User: The target is a DUF2294 domain-containing protein from Oscillatoriales, possibly just one domain of it, and the binder is an antibody Fv.

Target sequence: MATLTIQDALTARIKTLYQQQFNHQIHQIIYHSFGNNLIILIENVTTKPEQLLVQFEVQELTREVRTIFDHLIQPQIKLLIEETISTTIIDFLYDTSIQTGRTGIIAIFEPILKESSNNSENINNASAYF

Starting Fv: VH: EVQLQQSGAELVKPGASVKLSCTASGFTLTVFFIHWVKQRPEQGLEWIGRILALQDFIKYDPKFQGKATITADTSSNTAYLQLSSLTSEDTAVYYCARIIAKPYWGQGTTLTVSS VL: DIVLTQSQKFMSTSVGDRVSVTCKASQNLDDELAWYQQKPGQSPKALIYSAKFRYSGVPDRFTGSGSGTDFTLTISNVQSEDLAEYFCQQEQSMTTTFGGGTKLEIK

The two are predicted to dock like this:
């Protein structure tokens, strides 16, 4: 059988979330891991209503709209990451550049160290998940 | 640890109204959609609507517009489903659910509408 | 509105068999479909998300497949505890919908 990665599962769930919440397709999500940290870059997050607001140069309204959208979606993305990786996030940094259409996430995880495996494995590296 | 605890069974008369509750524990409902779903015997699951309490962001299936009123009280971490002008067609089990990530469903509330 | 059709309302099988439950969507969902199991007297339990990914704790014998409009839940090596009703649920829109359900009986 084909092996599905945690990255594949998380990508599918984030794409579904954007489709549900904003009727908006996400095509590219980039992952980079090191230590207990995961960096996620979500490309092309600017929705069609937001693109229109940028065109009309109504910067303060555009910023307020994105702030509301991120407030809605951020806790849901955090839950998706925790469930998909099966690990608790202890710190979660999230911000969006509306002009470049990119959301950046830094997720910091609890170390996955069990008593029997903690002394024999280097599992504090988030690359073990991706 | 995440739980949705629903109110107990109701026996009500046609024409009355009823308010069902769904209390969240293990998470704050304010920033998550809470869904309401109806299930009648030999029927499938019918989506009623959902609420996001943070923005009073409520949506109903058109079939339940005017029948159902979804509200929430963030101070008690509780969502509500009110059903009005009850008929025998409203006799069902009603579930609340948080569907994002790992879905959590309440235990269901049985509503019986009988003279 | 998205309509989900499960054409078989009842299926009968035996322990050890392989059975497939189908779901057809009225529009392209890409992979945005979930599968649920409901045992008698219980709340629905999620099995599959995004067409093919198992939730944690779901046995490997449950496999989701398909995309677009045609989706399948396959249960390999059916067990007696798999006696349940199975529903598909679309994940694409905020006004979610469920299939009509397929009741699986174990002989």
């Amino acid at each position: 059988m084909a092996t599905l990665t945690i990255q594949d599962a998380l990508t599918a769930r984030i794409k579904t979330l954007y489709q549900q919440q904003f009727n908006h397709q996400i095509h590219q999500i980039i992952y980079h891991s090191f230590g207990n940290n995961l960096i996620i870059l979500i490309e092309n997050v600017t929705t069609k209503p937001e693109q229109l607001l940028v065109q009309f140069e109504v910067q303060e309204l555009t910023r307020e709209v994105r702030t509301i959208f991120d407030h809605l979606i951020q806790p849901q993305i955090k839950l998706l990451i925790e469930e998909t990786i099966s690990t608790t996030i202890i710190d979660f940094l999230y911000d969006t550049s509306i002009q470049t259409g990119r959301t950046g996430i830094i997720a910091i995880f609890e170390p996955i160290l069990k008593e029997s495996s903690n002394n024999s494995e280097n599992i504090n590296n988030a690359s073990a998940y991706f | 640890e995440v739980q949705l605890q629903q109110s107990g069974a109701e026996l009500v008369k046609p024409g009355a109204s009823v308010k069902l509750s769904c209390t969240a524990s293990g998470f704050t409902l304010t920033v998550f959609f809470i869904h309401w779903v109806k299930q009648r015997p030999e029927q499938g699951l019918e989506w009623i609507g959902r609420i996001l309490a943070l923005q009073d962001f409520i949506k109903y299936d058109p079939k339940f517009q005017g029948k159902a009123t979804i509200t929430a009280d963030t101070s008690s971490n509780t969502a509500y489903l009110q059903l009005s002008s009850l008929t025998s067609e409203d006799t069902a089990v009603y579930y609340c659910a948080r569907i994002i990530a790992k879905p959590y469903w309440g235990q269901g509330t049985t509503l019986t509408v009988s003279s | 509105d998205i309509v989900l059709t499960q054409s078989q309302k009842f299926m009968s099988t035996s322990v050890g068999d392989r059975v497939s439950v189908t779901c057809k969507a009225s529009q392209n969902l890409d992979d945005e479909l979930a599968w649920y199991q409901q045992k008698p007297g219980q709340s629905p339990k999620a099995l599959i998300y995004s067409a093919k990914f198992r939730y944690s704790g779901v046995p490997d014998r449950f496999t989701g497949s398909g995309s677009g409009t045609d989706f399948t839940l396959t249960i390999s090596n059916v067990q007696s505890e798999d006696l349940a009703e199975y529903f598909c649920q679309q994940e694409q829109s905020m006004t979610t919908t469920f299939g009509g359900g397929t009741k699986l009986e174990i002989k």

Where is the site?

Expert: It is mostly helical, covering target residues from D8 to Q21 and from T67 to E83, with nearby loop residues such as L4. Numbering runs sequentially along each chain, including VH and VL. Every structure and binding effect here is computed rather than measured.

User: What does VL E91S do in CDR-L3?

Expert: E91 makes a backbone hydrogen bond to target Q20. Serine brings a large predicted loss, so the starting design remains the running best. The complex cannot be modelled reliably. Serine could in principle keep a backbone bond, so the longer side chain may support the loop's shape.

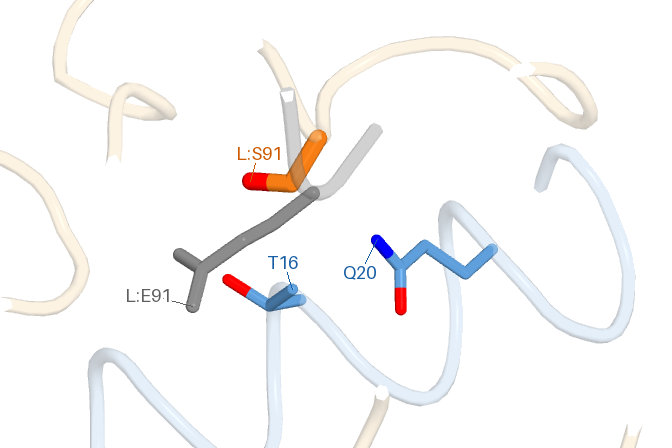
VL E91S beside target T16 and Q20, with the old side chain gray, the new one orange and target residues blue. Here and below, any dashes link polar atoms that lie close in one sampled model; a bond that most other predictions lack is treated as absent in the text.

User: And VL F53I, in CDR-L2?

Expert: F53 lies against target L4, D8 and A9. The substitution is predicted to be very harmful and is dropped. No dependable binding arrangement emerges. Isoleucine is also hydrophobic, but probably cannot cover this patch as a flat ring does.

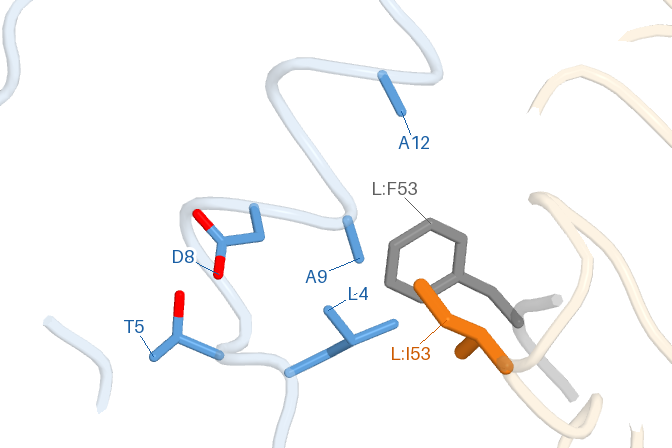
VL F53I with target L4, T5, D8, A9 and A12.

User: What about VL E32F, in CDR-L1?

Expert: E32 rests on target T16 and Q19. Phenylalanine is predicted to strengthen binding greatly, and this becomes the running best. The ring meets the same residues, while VL F53 now reaches target A12. A broad, uncharged face probably suits their methyl and methylene groups better than a carboxylate, which is costly to bury.

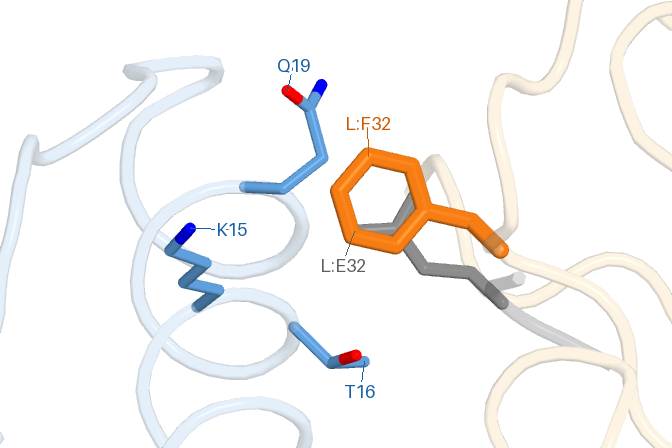
VL E32F with target K15, T16 and Q19.

User: How does VH K102W fare in CDR-H3?

Expert: In the running best, K102 only grazes target R13 and E83. The result is a predicted loss, so lysine stays. Tryptophan contacts E83 and makes a backbone hydrogen bond to it, but VH I100 trades target L80 for L17, VH A101 leaves E83, and VH F32 leaves target P75. The bulky ring may displace its neighbours.

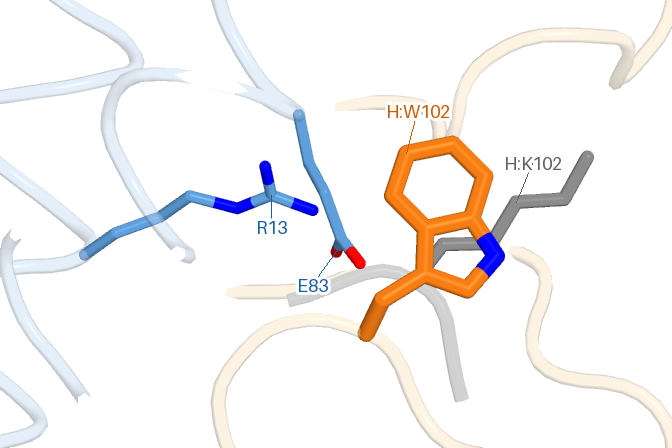
VH K102W with target R13 and E83.

User: What happens with VL F32V?

Expert: F32 covers target T16 and Q19. With valine, the design is far less likely to bind, by the model, so phenylalanine is kept. Valine just brushes T16, and VL M94 loses target Q20. Taken with the original glutamate, this suggests the position needs breadth as well as hydrophobicity.

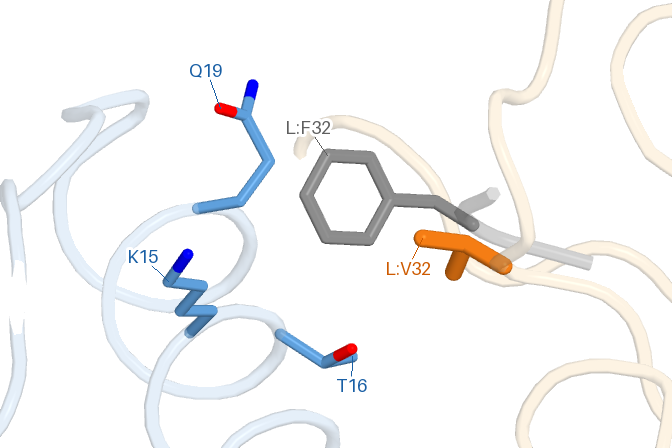
VL F32V with target K15, T16 and Q19.

User: And VH R98Q, at the base of CDR-H3?

Expert: R98 touches target L79 and forms a salt bridge with E83. Glutamine is predicted to weaken binding and is not retained. It hardly reaches L79, the salt bridge disappears, and VH I100 and A101 lose target L80 and E83, respectively. Arginine's length and charge may help seat the loop.

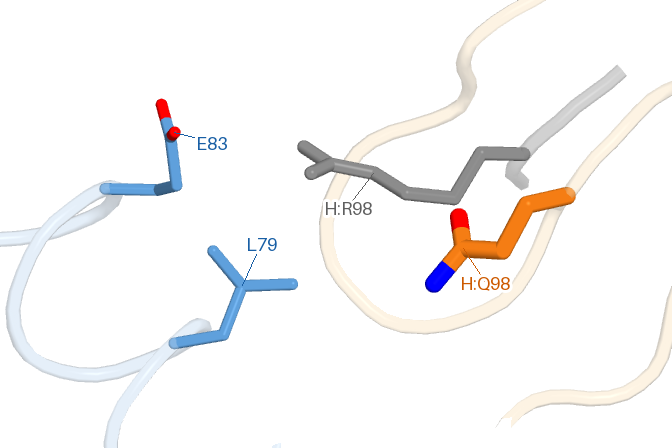
VH R98Q with target L79 and E83.

User: What does the framework substitution VL Y49W do?

Expert: Y49 leans on target R13. A large predicted loss follows, leaving the running best unchanged. Tryptophan actually touches more, spanning target A9, A12 and R13, though VH F32 loses target P75. The contacts do not clearly explain so large an effect; perhaps the bigger ring shifts the Fv.

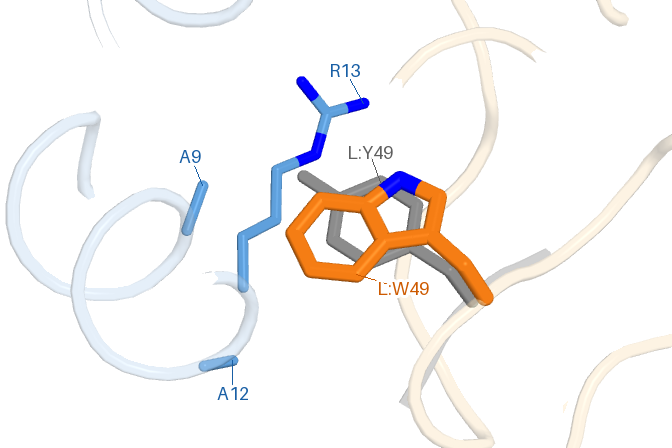
VL Y49W with target A9, A12 and R13.

User: How about VH I100Y, in CDR-H3?

Expert: I100 nestles against target Q76, L79 and L80. Tyrosine is predicted to be harmful, so isoleucine stays. The ring contacts target Q20 instead, and VL E91 loses its backbone hydrogen bond to that residue. The space by the leucines probably suits a compact aliphatic side chain.

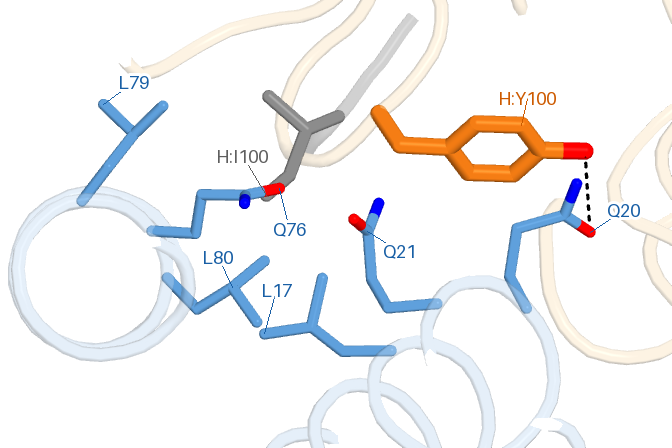
VH I100Y with target L17, Q20, Q21, Q76, L79 and L80.

User: What is the outcome for VL F53K?

Expert: F53 now spans target L4, D8, A9 and A12. Lysine is predicted to weaken binding sharply and is discarded. The Fv's placement becomes uncertain, leaving no contacts to interpret. A positive charge might seem to suit D8, but isoleucine and lysine together suggest that the ring is what matters.

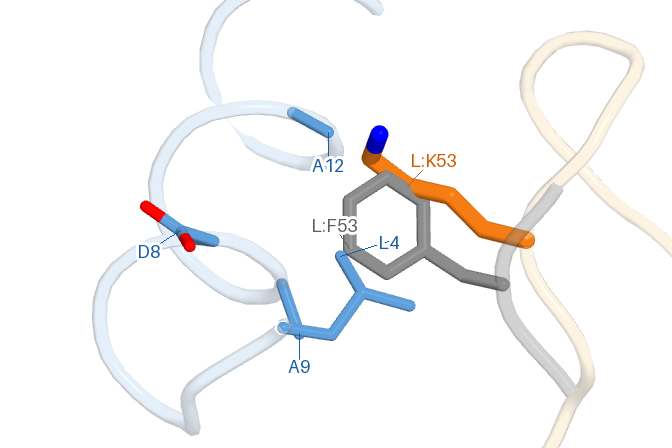
VL F53K with target L4, D8, A9 and A12.

User: What about the combination VL F32V/Y49E/Y55M?

Expert: F32 sits on target T16 and Q19, Y49 meets target R13, and Y55, in CDR-L2, skims R13. Together the substitutions give a large predicted loss, and none carries forward. There is no trustworthy model of the complex. F32V alone is already predicted to be very harmful, so the other two cannot be judged separately.

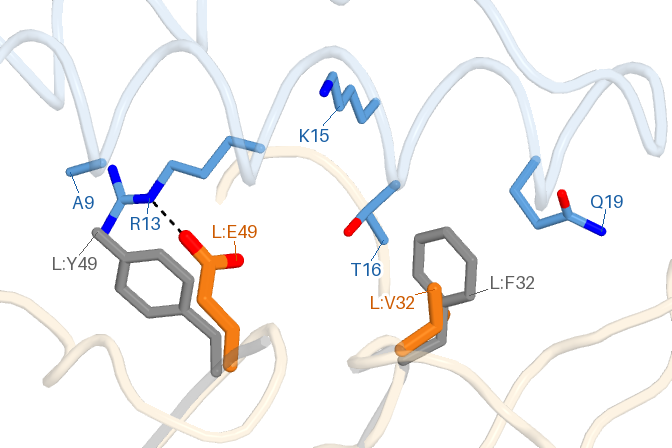
VL Y49E and F32V with target A9, R13, K15, T16 and Q19.

User: And VH Q55Y, in CDR-H2?

Expert: Q55 makes only glancing contact with target L72. This step is a predicted gain and becomes the running best, alongside VL E32F. Tyrosine lies against target I68 and H71 and hydrogen-bonds to H71, while VH L52 picks up L72 and VH F57 picks up I68. A ring with a polar tip likely suits this mix of hydrophobic surface and histidine.

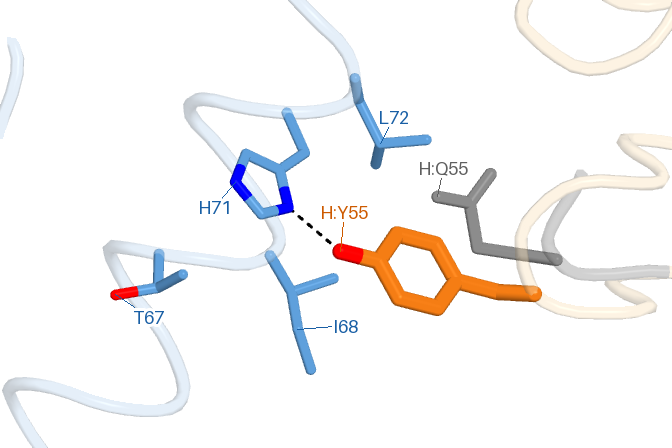
VH Q55Y with target T67, I68, H71 and L72.

User: What does VH V31T do in CDR-H1?

Expert: V31 touches target P75. Threonine is predicted to be harmless, with essentially no change, and the running best keeps valine. The P75 contact persists, probably because the two side chains have nearly the same branched shape.

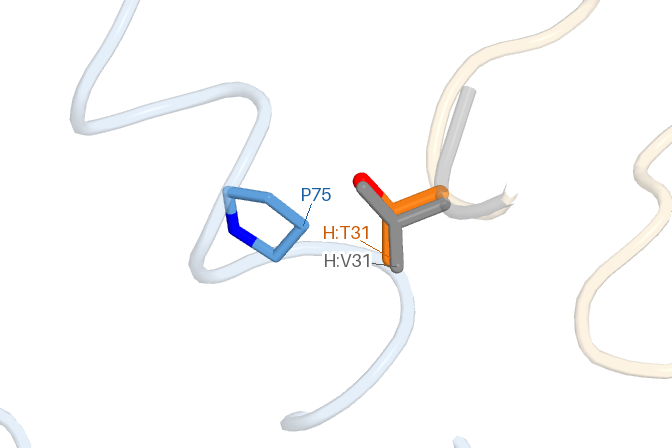
VH V31T with target P75.

User: How does VH R98V fare?

Expert: In the current running best, R98 only brushes target L79. Valine makes the design less likely to bind, by the model, so arginine stays. It has no lasting target contact, and VH F32, Y55 and F57 lose target P75, H71 and L72, respectively. Since arginine's salt bridge is absent from this running best, the glutamine and valine results may both reflect a role in positioning the VH loops.

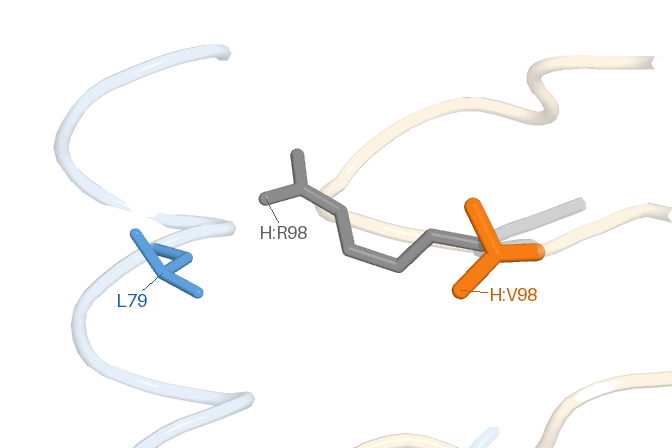
VH R98V with target L79.

User: And VH V31T together with VL Q92F/M94E?

Expert: V31 rests on target P75. In CDR-L3, Q92 touches target Q19, and M94 touches target Q20 and Q21. The combination is predicted to be helpful, and all three enter the running best. T31 keeps P75, F92 keeps Q19 and adds a backbone hydrogen bond to it, and E94 bonds backbone to backbone with Q20. VH F33 also reaches Q21, and VL F32 reaches target K15. V31T alone makes little difference, so the CDR-L3 pair probably accounts for the gain, perhaps by settling the loop against the helix, though neither substitution is isolated.

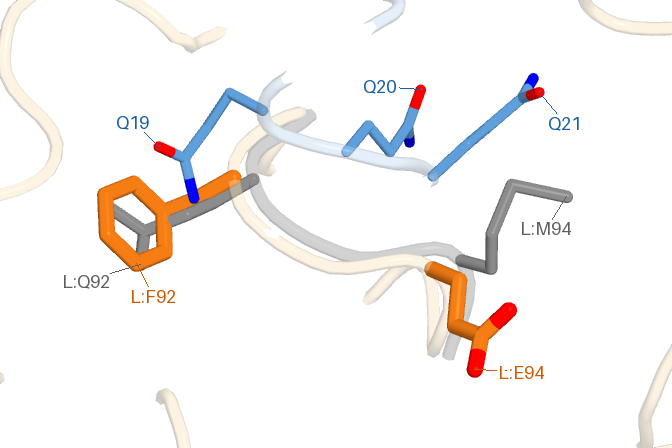
VL Q92F and M94E with target Q19, Q20 and Q21.

User: Which design is best overall?

Expert: The one carrying VH V31T/Q55Y and VL E32F/Q92F/M94E. By the model, it is far more likely to bind than the starting design, and its interface is predicted with confidence.

Final Fv: VH: EVQLQQSGAELVKPGASVKLSCTASGFTLTTFFIHWVKQRPEQGLEWIGRILALYDFIKYDPKFQGKATITADTSSNTAYLQLSSLTSEDTAVYYCARIIAKPYWGQGTTLTVSS VL: DIVLTQSQKFMSTSVGDRVSVTCKASQNLDDFLAWYQQKPGQSPKALIYSAKFRYSGVPDRFTGSGSGTDFTLTISNVQSEDLAEYFCQQEFSETTTFGGGTKLEIK

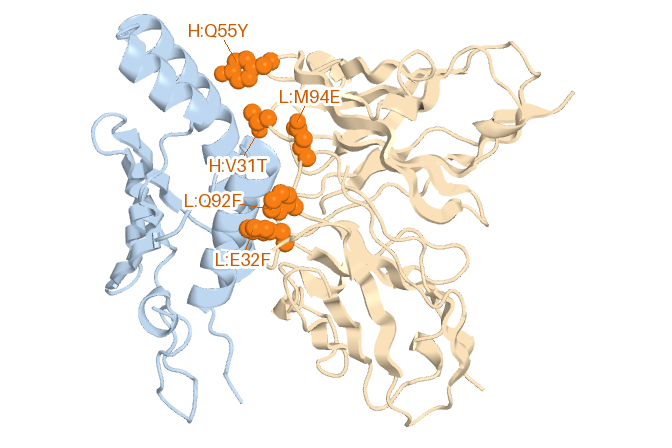
The whole final complex, with the target pale blue, the binder pale orange and side chains that differ from the start as orange spheres.

User: What does this target want from a binder?

Expert: The predictions favor well-fitted aromatic rings: phenylalanine at VL 32 over target K15, T16 and Q19, phenylalanine at VL 53 over target L4, D8, A9 and A12, tyrosine at VL 49 beside target R13, and tyrosine at VH 55 against target I68 and H71. They also favor a compact isoleucine at VH 100 by target Q76 and L80, keeping VH R98 and VL E91, and a CDR-L3 that makes backbone hydrogen bonds to target Q19 and Q20. VH 31 accepts either valine or threonine.

They disfavor small aliphatic or charged side chains at VL 32 and 53, shorter ones at VL 91 and VH 98, and bulkier rings at VL 49, VH 100 and VH 102, where new contacts come at the expense of existing ones.